# Reading an antibody interface through its side chains

The target is a Toprim domain-containing protein from Candidatus Thorarchaeota, possibly a single domain of it, and the binder is an antibody Fv.

Target: MKKKNMDSLRRKEELHRTPEIKQMKTQKLQNNERALLDILQSLDSKYENLIIVVEGKRDFSVLRNLGVKAPIIKTQSRLPRYRIVEKIVDKAGEKGIVLILTDYDQEGIEICRYLERELELSGVKTLQGVRGRIRKLMANWRCIEEFVSLLERSDSPEASHHQS

Starting design: VH: QVQLVESGAEVKKPGSSVKVSCKASGGSLNNYYISWVRQAPGRGLEWMGRFYPFVEYANYAQNFPGRVTITADKSTSTVYMELRSLTSDDTAVYYCARELSNGGMDVWGQGTMVTVSS VL: AIRMTQSPSTLSASVGDRVTITCRASQTIRTNLAWYQQKPGKAPKLLIYDASSLQSGVPSRFSGSGSGTEFTLTISSLQPDDFATYYCQQSKAGGPRTFGQGTRLEIK

Predicted starting complex, target first:
């Protein structure tokens, strides 16, 4: 649960979801969800010099809680997009490989296309195939934040706490 | 209902490779992990790795570094395990097994004996 | 990898006995544990999943219990068909599967 409760009214959505969350805690991960978890937890060991790009703070937190240790850059900021691209290119250097995990809704896809184009022009490789495999395993999910459900099952790994 | 049938026994020389097949009937393997488990004569069960055909994702036990490759042919509902650089310590029965979402392996192949001798 | 240690390695018992086999994990696996029976020359057969859930078609004299790092398989009244080797196996998500070393159950 959250540290402090003055988000209590935001909890209207959380309360509506509580029975589903309890049901998930008594259930095992489905096969596609297990494969999704495996891919996410293998990223650090499988790809040297990996950089991950997400939209916001909740996406960052979910990936850290899943044990992903690669550097993560967020697209939601006061910076214009070209400055975010510069940040990614600077972090990548000559050998960096970038996985773009913006959401799979309309806005997230548009951000992803922009970043892929700009990074390609800068000579930075992106893991488009990995993004595609993740999408396949997400079934009806569209948002990276929904990966929190992978931590809420009876066979889920223990959450990794990270300092934000 | 789902049955897993493995390829026949093999006799191999040290240094060679073996590729064992595991064919499903009565159902698809596409949305299941398929594990490979071996058992040396008189010994216990040893998990080697698993493969998820839908996205062609594999993971492997650490005690077979670089020696195991698991693949599939979706059109024939067949999963393959290749073990390279064989030694006599690899003499074992090799099983494929379907892993359920609960983590249990409910359907097993009949086992493939691989004998490695010079 | 998570080590699974079974005890005893060999157990002698008579028909009708209550027998217990234990399995210890090197770290918590919650309830992500399965038990298998294997007879010579045959593939393993799933008995128990989720530490305590009985697989379809398995006699009710088999039961499992435990969570965290300590688990037991119990046969309440041993039958002649139960003389076999038993394995535990952990299935914690995000990692390799591992089996215990096995417990051979012999007729006394």
């Amino acid at each position: 649960m959250k540290k402090k409760n003055m988000d209590s009214l935001r909890r209207k959505e959380e309360l509506h979801r509580t029975p589903e969350i309890k049901q998930m805690k008594t259930q095992k991960l489905q096969n596609n969800e297990r494969a999704l978890l495996d891919i996410l937890q293998s990223l650090d060991s499988k790809y040297e010099n990996l950089i991950i790009v997400v939209e916001g703070k909740r996406d960052f937190s979910v990936l850290r809680n899943l044990g992903v240790k690669a550097p993560i850059i967020k697209t939601q900021s006061r910076l214009p997009r070209y400055r975010i691209v510069e940040k990614i290119v600077d972090k990548a250097g000559e050998k960096g490989i970038v996985l773009i995990l913006t959401d799979y809704d309309q806005e997230g896809i548009e951000i992803c296309r922009y970043l892929e184009r700009e990074l390609e022009l800068s000579g930075v490789k992106t893991l488009q195939g990995v993004r595609g495999r993740i999408r396949k395993l997400m079934a009806n999910w569209r948002c990276i934040e929904e990966f929190v459900s992978l931590l809420e099952r009876s066979d889920s790994p223990e959450a990794s706490h990270h300092q934000s | 209902q789902v049955q897993l049938v493995e390829s026949g026994a093999e006799v191999k020389k040290p240094g060679s490779s073996v590729k064992v097949s595991c064919k499903a009937s009565g159902g698809s393997l596409n949305n299941y992990y398929i594990s490979w488990v071996r058992q040396a004569p008189g010994r216990g069960l040893e998990w080697m790795g698993r493969f998820y055909p839908f996205v062609e994702y594999a993971n492997y036990a650490q005690n077979f570094p670089g020696r195991v490759t698991i693949t599939a042919d979706k059109s024939t509902s067949t999963v393959y395990m290749e073990l390279r650089s064989l030694t006599s310590d690899d003499t074992a029965v090799y099983y494929c097994a379907r892993e359920l979402s609960n983590g249990g392996m409910d359907v097993w192949g009949q086992g493939t004996m691989v004998t490695v001798s010079s | 990898a998570i080590r699974m240690t079974q005890s005893p390695s060999t157990l002698s018992a008579s028909v009708g006995d209550r027998v217990t086999i234990t399995c210890r994990a090197s770290q918590t696996i919650r309830t992500n544990l399965a038990w298998y029976q294997q007879k010579p020359g045959k593939a393993p057969k799933l008995l128990i999943y989720d530490a305590s859930s009985l697989q379809s078609g398995v006699p009710s004299r088999f039961s499992g219990s435990g969570s965290g790092t300590e688990f037991t398989l119990t046969i309440s009244s041993l039958q002649p068909d139960d003389f076999a080797t038993y394995y535990c196996q952990q299935s914690k998500a995000g990692g390799p599967r591992t089996f215990g070393q096995g417990t051979r159950l012999e007729i006394k």

All structures and outcomes here come from computation, with nothing measured in the laboratory. Residues are numbered sequentially along each chain, not by an antibody scheme.

The heavy chain sits against a helical face of the target. Heavy-chain Y33, Y52 and Y57 cover the stretch from target N31 to I39, while heavy-chain F54 and V55 lie against a patch formed by target R133, K136 and L137. Target R34 forms a salt bridge with heavy-chain E99 but also lies near the positive heavy-chain R50 and light-chain R97. The light chain meets the target's loops, at K28 and from R153 to S156.

Each candidate is compared with the parent sequence, the best design so far.

## 1. Heavy-chain V55→F / light-chain A93→K

This pair is predicted to be severely damaging. In the parent sequence, V55 nestles against target R133, K136 and L137, and A93 makes a backbone-to-backbone hydrogen bond with target D155. Both replacements are much larger and may crowd these sites, but the candidate has no reliable modelled pose in which to check.

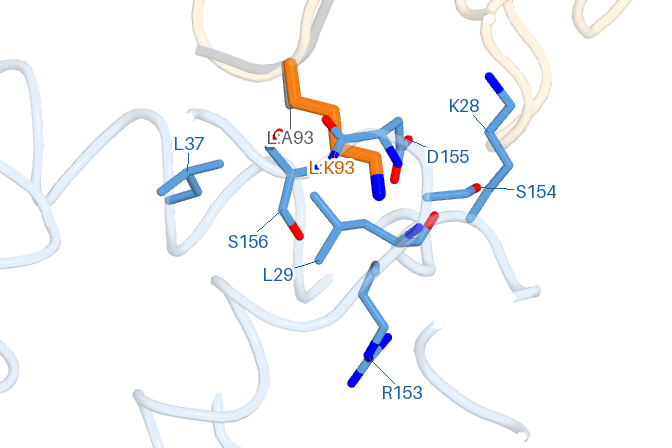
Light-chain A93→K overlaid on the parent pose near target K28, L37 and D155, with the old side chain gray, the new one orange and target residues blue. Each close-up shows one of several predicted models, with close polar atoms joined by dashes; the description keeps to bonds found in a majority of the models.

## 2. Heavy-chain V55→T / light-chain R30→Y

Together these are expected to hurt badly, and no convincing complex emerges. Threonine keeps valine's shape but brings a hydroxyl to the greasy surface of target L137. Tyrosine removes the flexible, positive group with which R30 hydrogen-bonds to the backbone of target R153 and S156. Either change could be responsible.

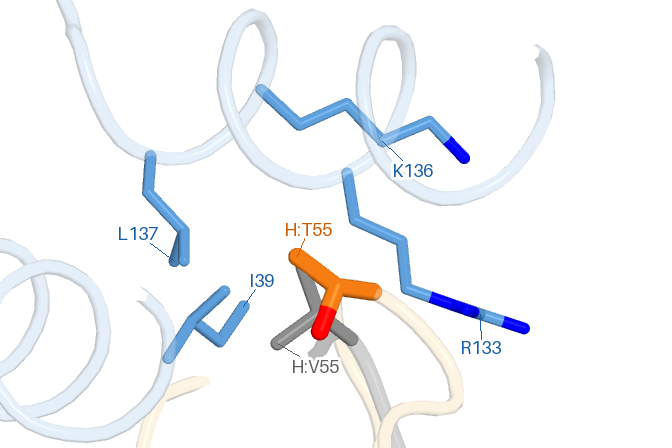
Heavy-chain V55→T with target I39, R133, K136 and L137.

## 3. Heavy-chain Y33→T / Y52→Q

The prediction is strongly damaging, with the binder's placement left uncertain. Y33 rests on target R34 and A35 and hydrogen-bonds to D38, while Y52 covers target N31, A35 and L137. The replacements can still form hydrogen bonds, but neither offers a broad ring, so lost packing is a likely cause.

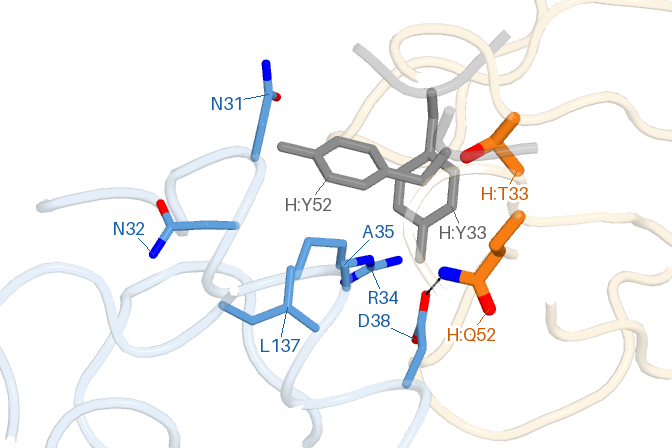
Heavy-chain Y33→T and Y52→Q with target N31, R34, A35, D38 and L137.

## 4. Heavy-chain Y32→R / S101→F

This candidate is predicted to be damaging. Position 32 only grazes target N31 with either side chain. F101 trades serine's contact with target Q30 for packing on N31 and a backbone hydrogen bond to R34. Elsewhere, heavy-chain Y52 loses its hydrogen bond to target N32, and light-chain D50 stops packing against target K28. The local gains apparently fail to offset the wider disturbance.

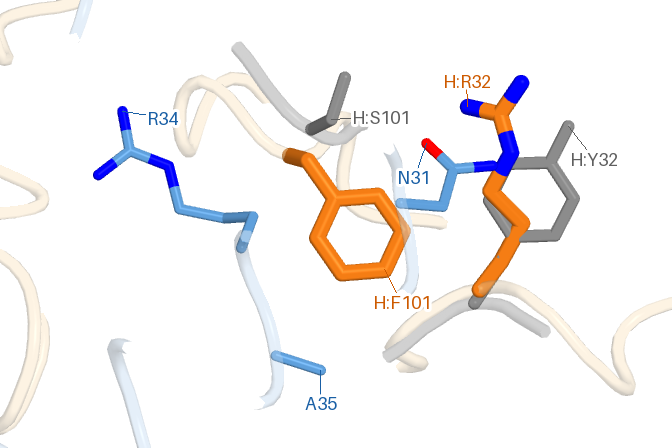
Heavy-chain S101→F and Y32→R near target N31, R34 and A35, with the parent overlaid on the new pose.

## 5. Heavy-chain Y33→D / light-chain R97→S

These replacements are expected to hurt greatly and yield no dependable pose. Serine removes a positive charge near target R34, which in principle eases repulsion. Aspartate, however, gives up the ring of Y33 and brings a negative charge toward target D38. That is the more plausible culprit, though the pair cannot separate the effects.

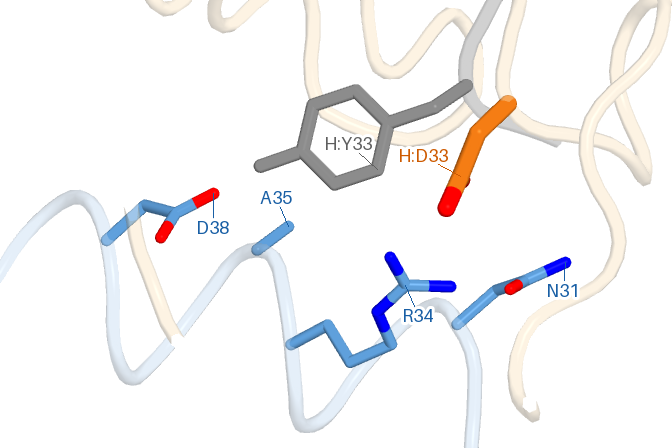
Heavy-chain Y33→D overlaid on the parent pose beside target R34, A35 and D38.

## 6. Heavy-chain Y32→N / S101→R / light-chain D50→L

The combination is predicted to be highly damaging, and its docking is unresolved. Y32 has little contact to lose, but leucine cannot keep the salt bridge between D50 and target K28. Arginine also puts a long, positive side chain where S101 meets target Q30, in a region already carrying target K28 and R34.

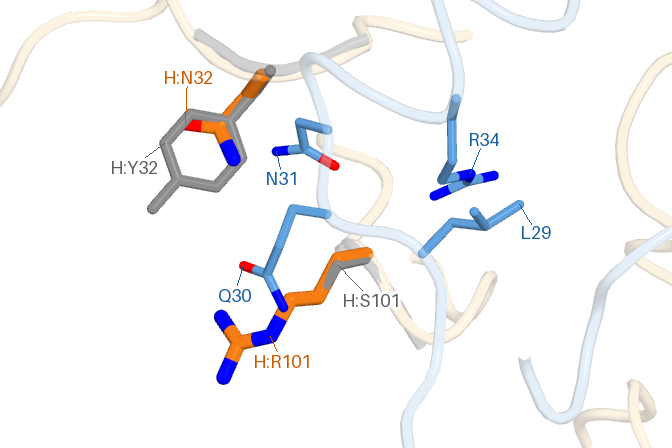
Heavy-chain S101→R and Y32→N overlaid on the parent pose near target Q30, N31 and R34.

## 7. Heavy-chain Y52→F / light-chain R30→K

This pair is predicted to be advantageous. F52 gives up the hydrogen bond to the backbone of target N32 and packs against that residue instead, while still covering N31, A35 and L137. K30 keeps the bond to the backbone of target S156 but loses the one to R153. The ring at 52 thus seems more important than its hydroxyl, although the contacts do not show which replacement brings the gain. Both enter the parent sequence.

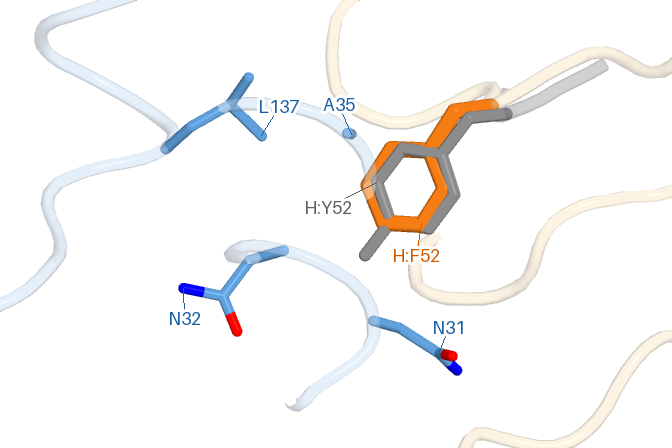
Heavy-chain Y52→F with target N31, N32, A35 and L137.

## 8. Heavy-chain F52→Q / N102→Q / light-chain R97→W

A large damaging effect is predicted, with no trustworthy pose. Glutamine again removes the ring at 52. Q102 lengthens a side chain lying against target K28, and W97 puts considerable bulk near target R34. Both candidates containing Q52 fare poorly, which suggests a need for an aromatic residue without proving it.

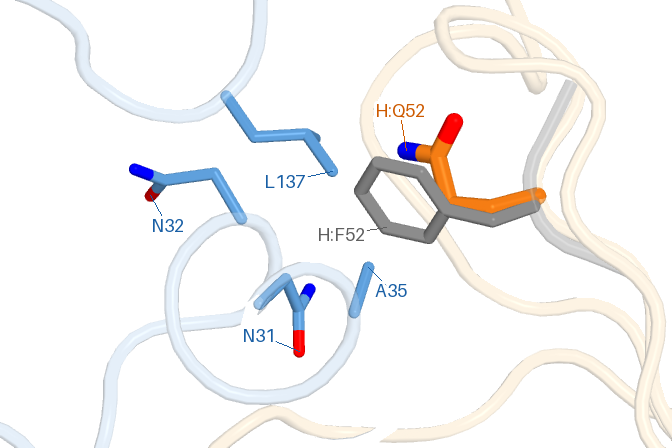
Heavy-chain F52→Q overlaid on the parent pose with target N31, N32, A35 and L137.

## 9. Heavy-chain Y33→R / L100→D / light-chain A93→Y

This set is expected to hurt severely, and the complex cannot be modelled with confidence. R33 substitutes a positive charge for the ring beside target R34. In the current parent sequence, L100 only brushes target N31 and R34, and A93 lightly touches target L29, L37, D155 and P157. Burying aspartate or fitting tyrosine in these places may add to the cost.

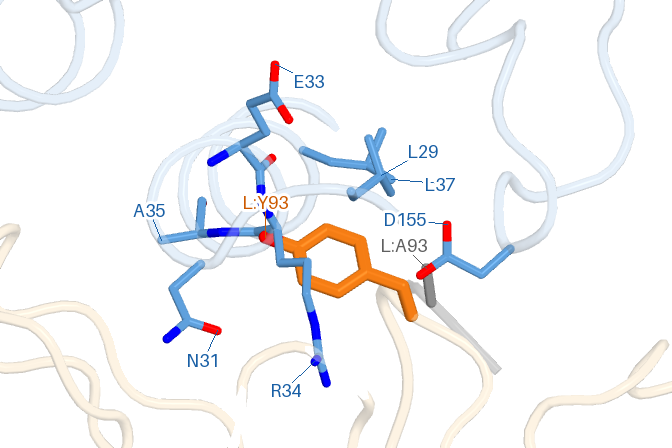
Light-chain A93→Y overlaid on the parent pose near target L29, R34, L37 and D155.

## 10. Heavy-chain F52→Y / light-chain K30→R / A93→I

These changes are predicted to be tolerated, with no clear gain, so the parent sequence stays. The reversions restore the bond from Y52 to target N32 and let R30 bond to the backbone of target S154 and S156. I93 packs against target R34, L37, D38 and P157, but light-chain N32 loses its hold on target K28 and D155. Since the reversions undo a favorable pair, isoleucine may be compensating, and position 93 can evidently accept some bulk.

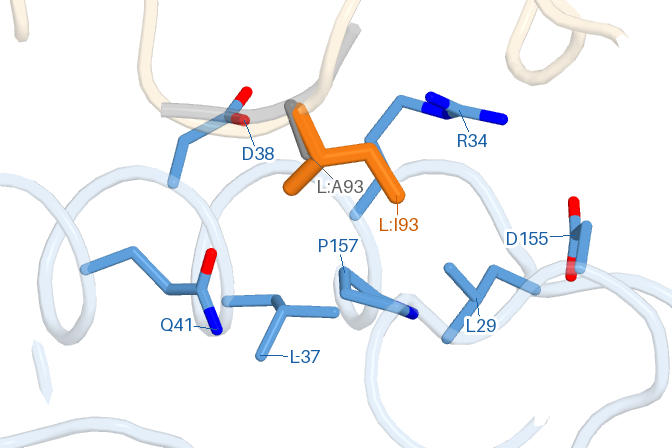
Light-chain A93→I with target R34, L37, D38 and P157, the parent overlaid on the new pose.

## 11. Heavy-chain N31→I / N59→D / G103→E

The trio is expected neither to help nor to hurt, and is not kept. I31 retains the hydrogen bond to target N31, which uses the binder's backbone. D59 and E103 approach target K46 and K28, respectively, without forming salt bridges. Nearby contacts seem to trade evenly: heavy-chain N102 gains a bond to target R34, for example, while heavy-chain Y57 loses its bond to target D38.

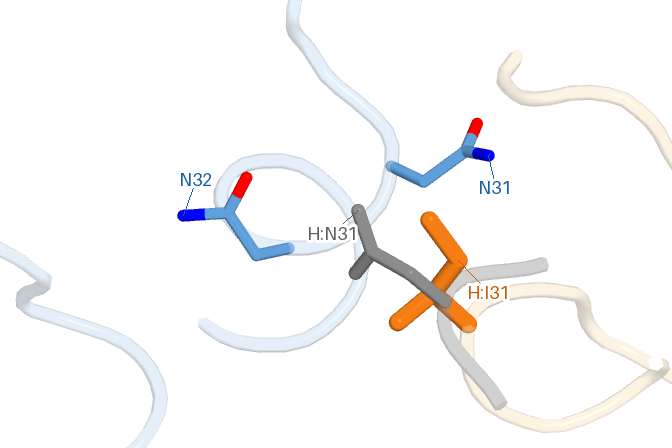
Heavy-chain N31→I with target N31 and N32.

## 12. Heavy-chain E56→D / light-chain S91→D / A93→S

This combination is expected to help. Position 56 makes no lasting target contact before or after. S91 also had none, but D91 forms a salt bridge with target K28. S93 turns a glancing contact into hydrogen bonds with the backbone of target D155, through both its own backbone and its hydroxyl, and light-chain N32 gains a bond to target S154. Firmer anchoring of the target's loops probably explains the gain. All three replacements are carried forward.

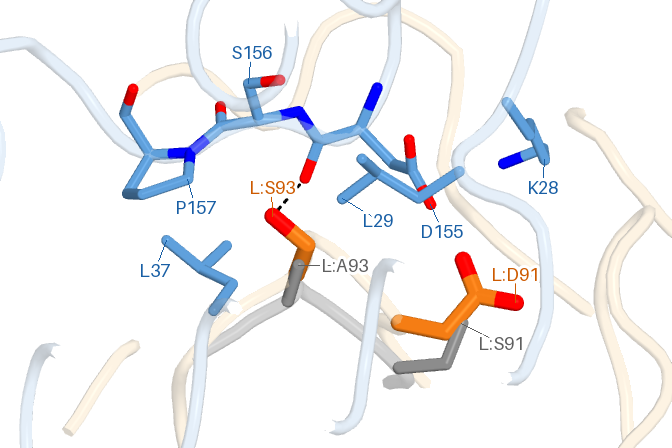
Light-chain A93→S and S91→D with target K28, D155, S156 and P157.

## 13. Heavy-chain N31→Q / N102→Y

Here the predicted effect is damaging. Q31 preserves the backbone hydrogen bond to target N31, and Y102, like the asparagine before it, only skims target K28. The larger side chains add no contact, but the contacts do not explain the decline.

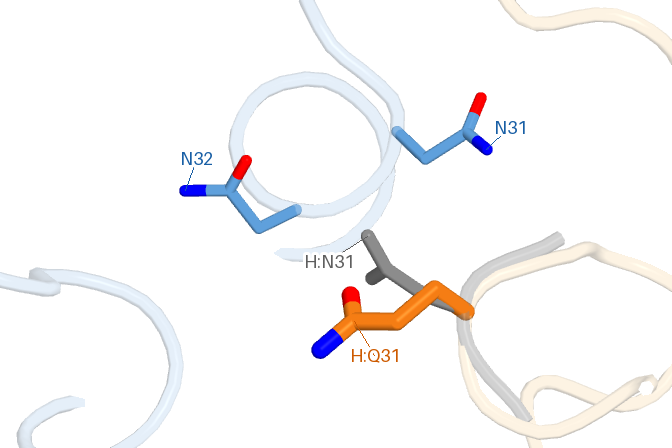
Heavy-chain N31→Q with target N31 and N32.

## 14. Heavy-chain V55→G / light-chain S93→A / G94→S

The candidate is expected to hurt. G55 keeps a backbone hydrogen bond to target R133 but loses valine's packing on R133, K136 and L137. A93 still touches target D155 but no longer hydrogen-bonds to it. These losses appear to outweigh the gains of S94, which packs against target L37 and bonds to Q41.

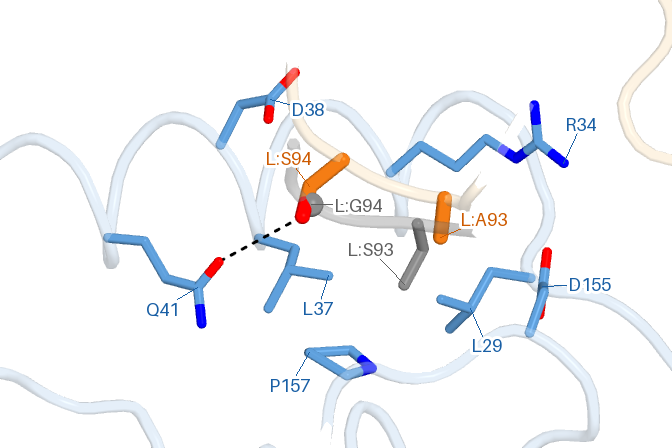
Light-chain S93→A and G94→S with target L37, Q41 and D155.

## 15. Light-chain T31→N / R97→A

These replacements are predicted to be advantageous, and both are kept. Position 31 has no persistent target contact with either residue. A97 has none either, but it removes the positive charge that R97 held near target R34. Reduced repulsion is a reasonable explanation, even though heavy-chain R50 loses its salt bridge with target D38. The earlier S97 and W97 also removed that charge, but came with the loss of a heavy-chain ring that could have masked any benefit.

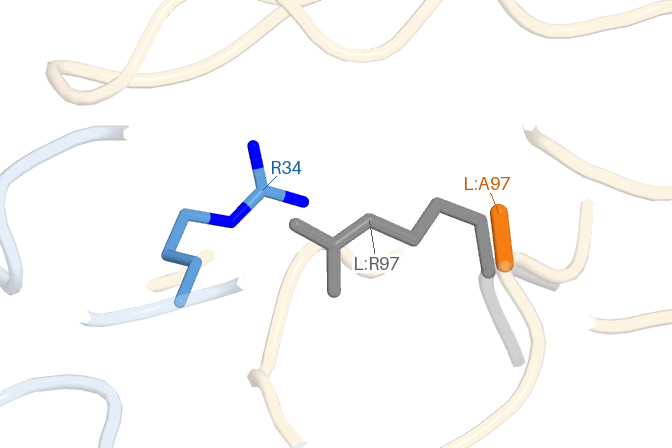
Light-chain R97→A with target R34.

## What the target wants from a binder

The best design carries heavy-chain Y52→F / E56→D and light-chain R30→K / T31→N / S91→D / A93→S / R97→A. It is predicted to be far better than the start, with a confidently modelled interface.

Final design: VH: QVQLVESGAEVKKPGSSVKVSCKASGGSLNNYYISWVRQAPGRGLEWMGRFFPFVDYANYAQNFPGRVTITADKSTSTVYMELRSLTSDDTAVYYCARELSNGGMDVWGQGTMVTVSS VL: AIRMTQSPSTLSASVGDRVTITCRASQTIKNNLAWYQQKPGKAPKLLIYDASSLQSGVPSRFSGSGSGTEFTLTISSLQPDDFATYYCQQDKSGGPATFGQGTRLEIK

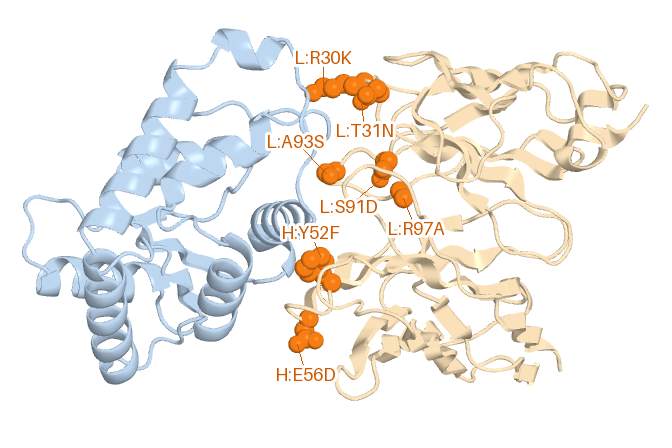
The final complex, with the target pale blue, the binder pale orange and side chains that differ from the start as orange spheres.

The predictions favor an aromatic core against the target's helices: heavy-chain Y33 at R34, A35 and D38, F52 at N31, A35 and L137, and Y57 at D38, I39 and S42. Beside it, heavy-chain F54 and the compact, nonpolar V55 cover the patch around target K136.

They also favor acidic partners for the target's positive residues, with heavy-chain E99 at R34 and light-chain D50 at K28. Light-chain D91 can reach K28 too, although that bridge is not evident in the final model. Small polar side chains suit the target's loops: light-chain N32 and S93 hold S154 and D155, and heavy-chain S101 lies against Q30.

Because replacements came in groups, individual preferences remain inferences. The predictions argue against removing the rings at heavy-chain 33 and 52, replacing heavy-chain V55, enlarging heavy-chain S101, putting lysine or tyrosine at light-chain 93, and keeping a positive charge at light-chain 97 beside target R34.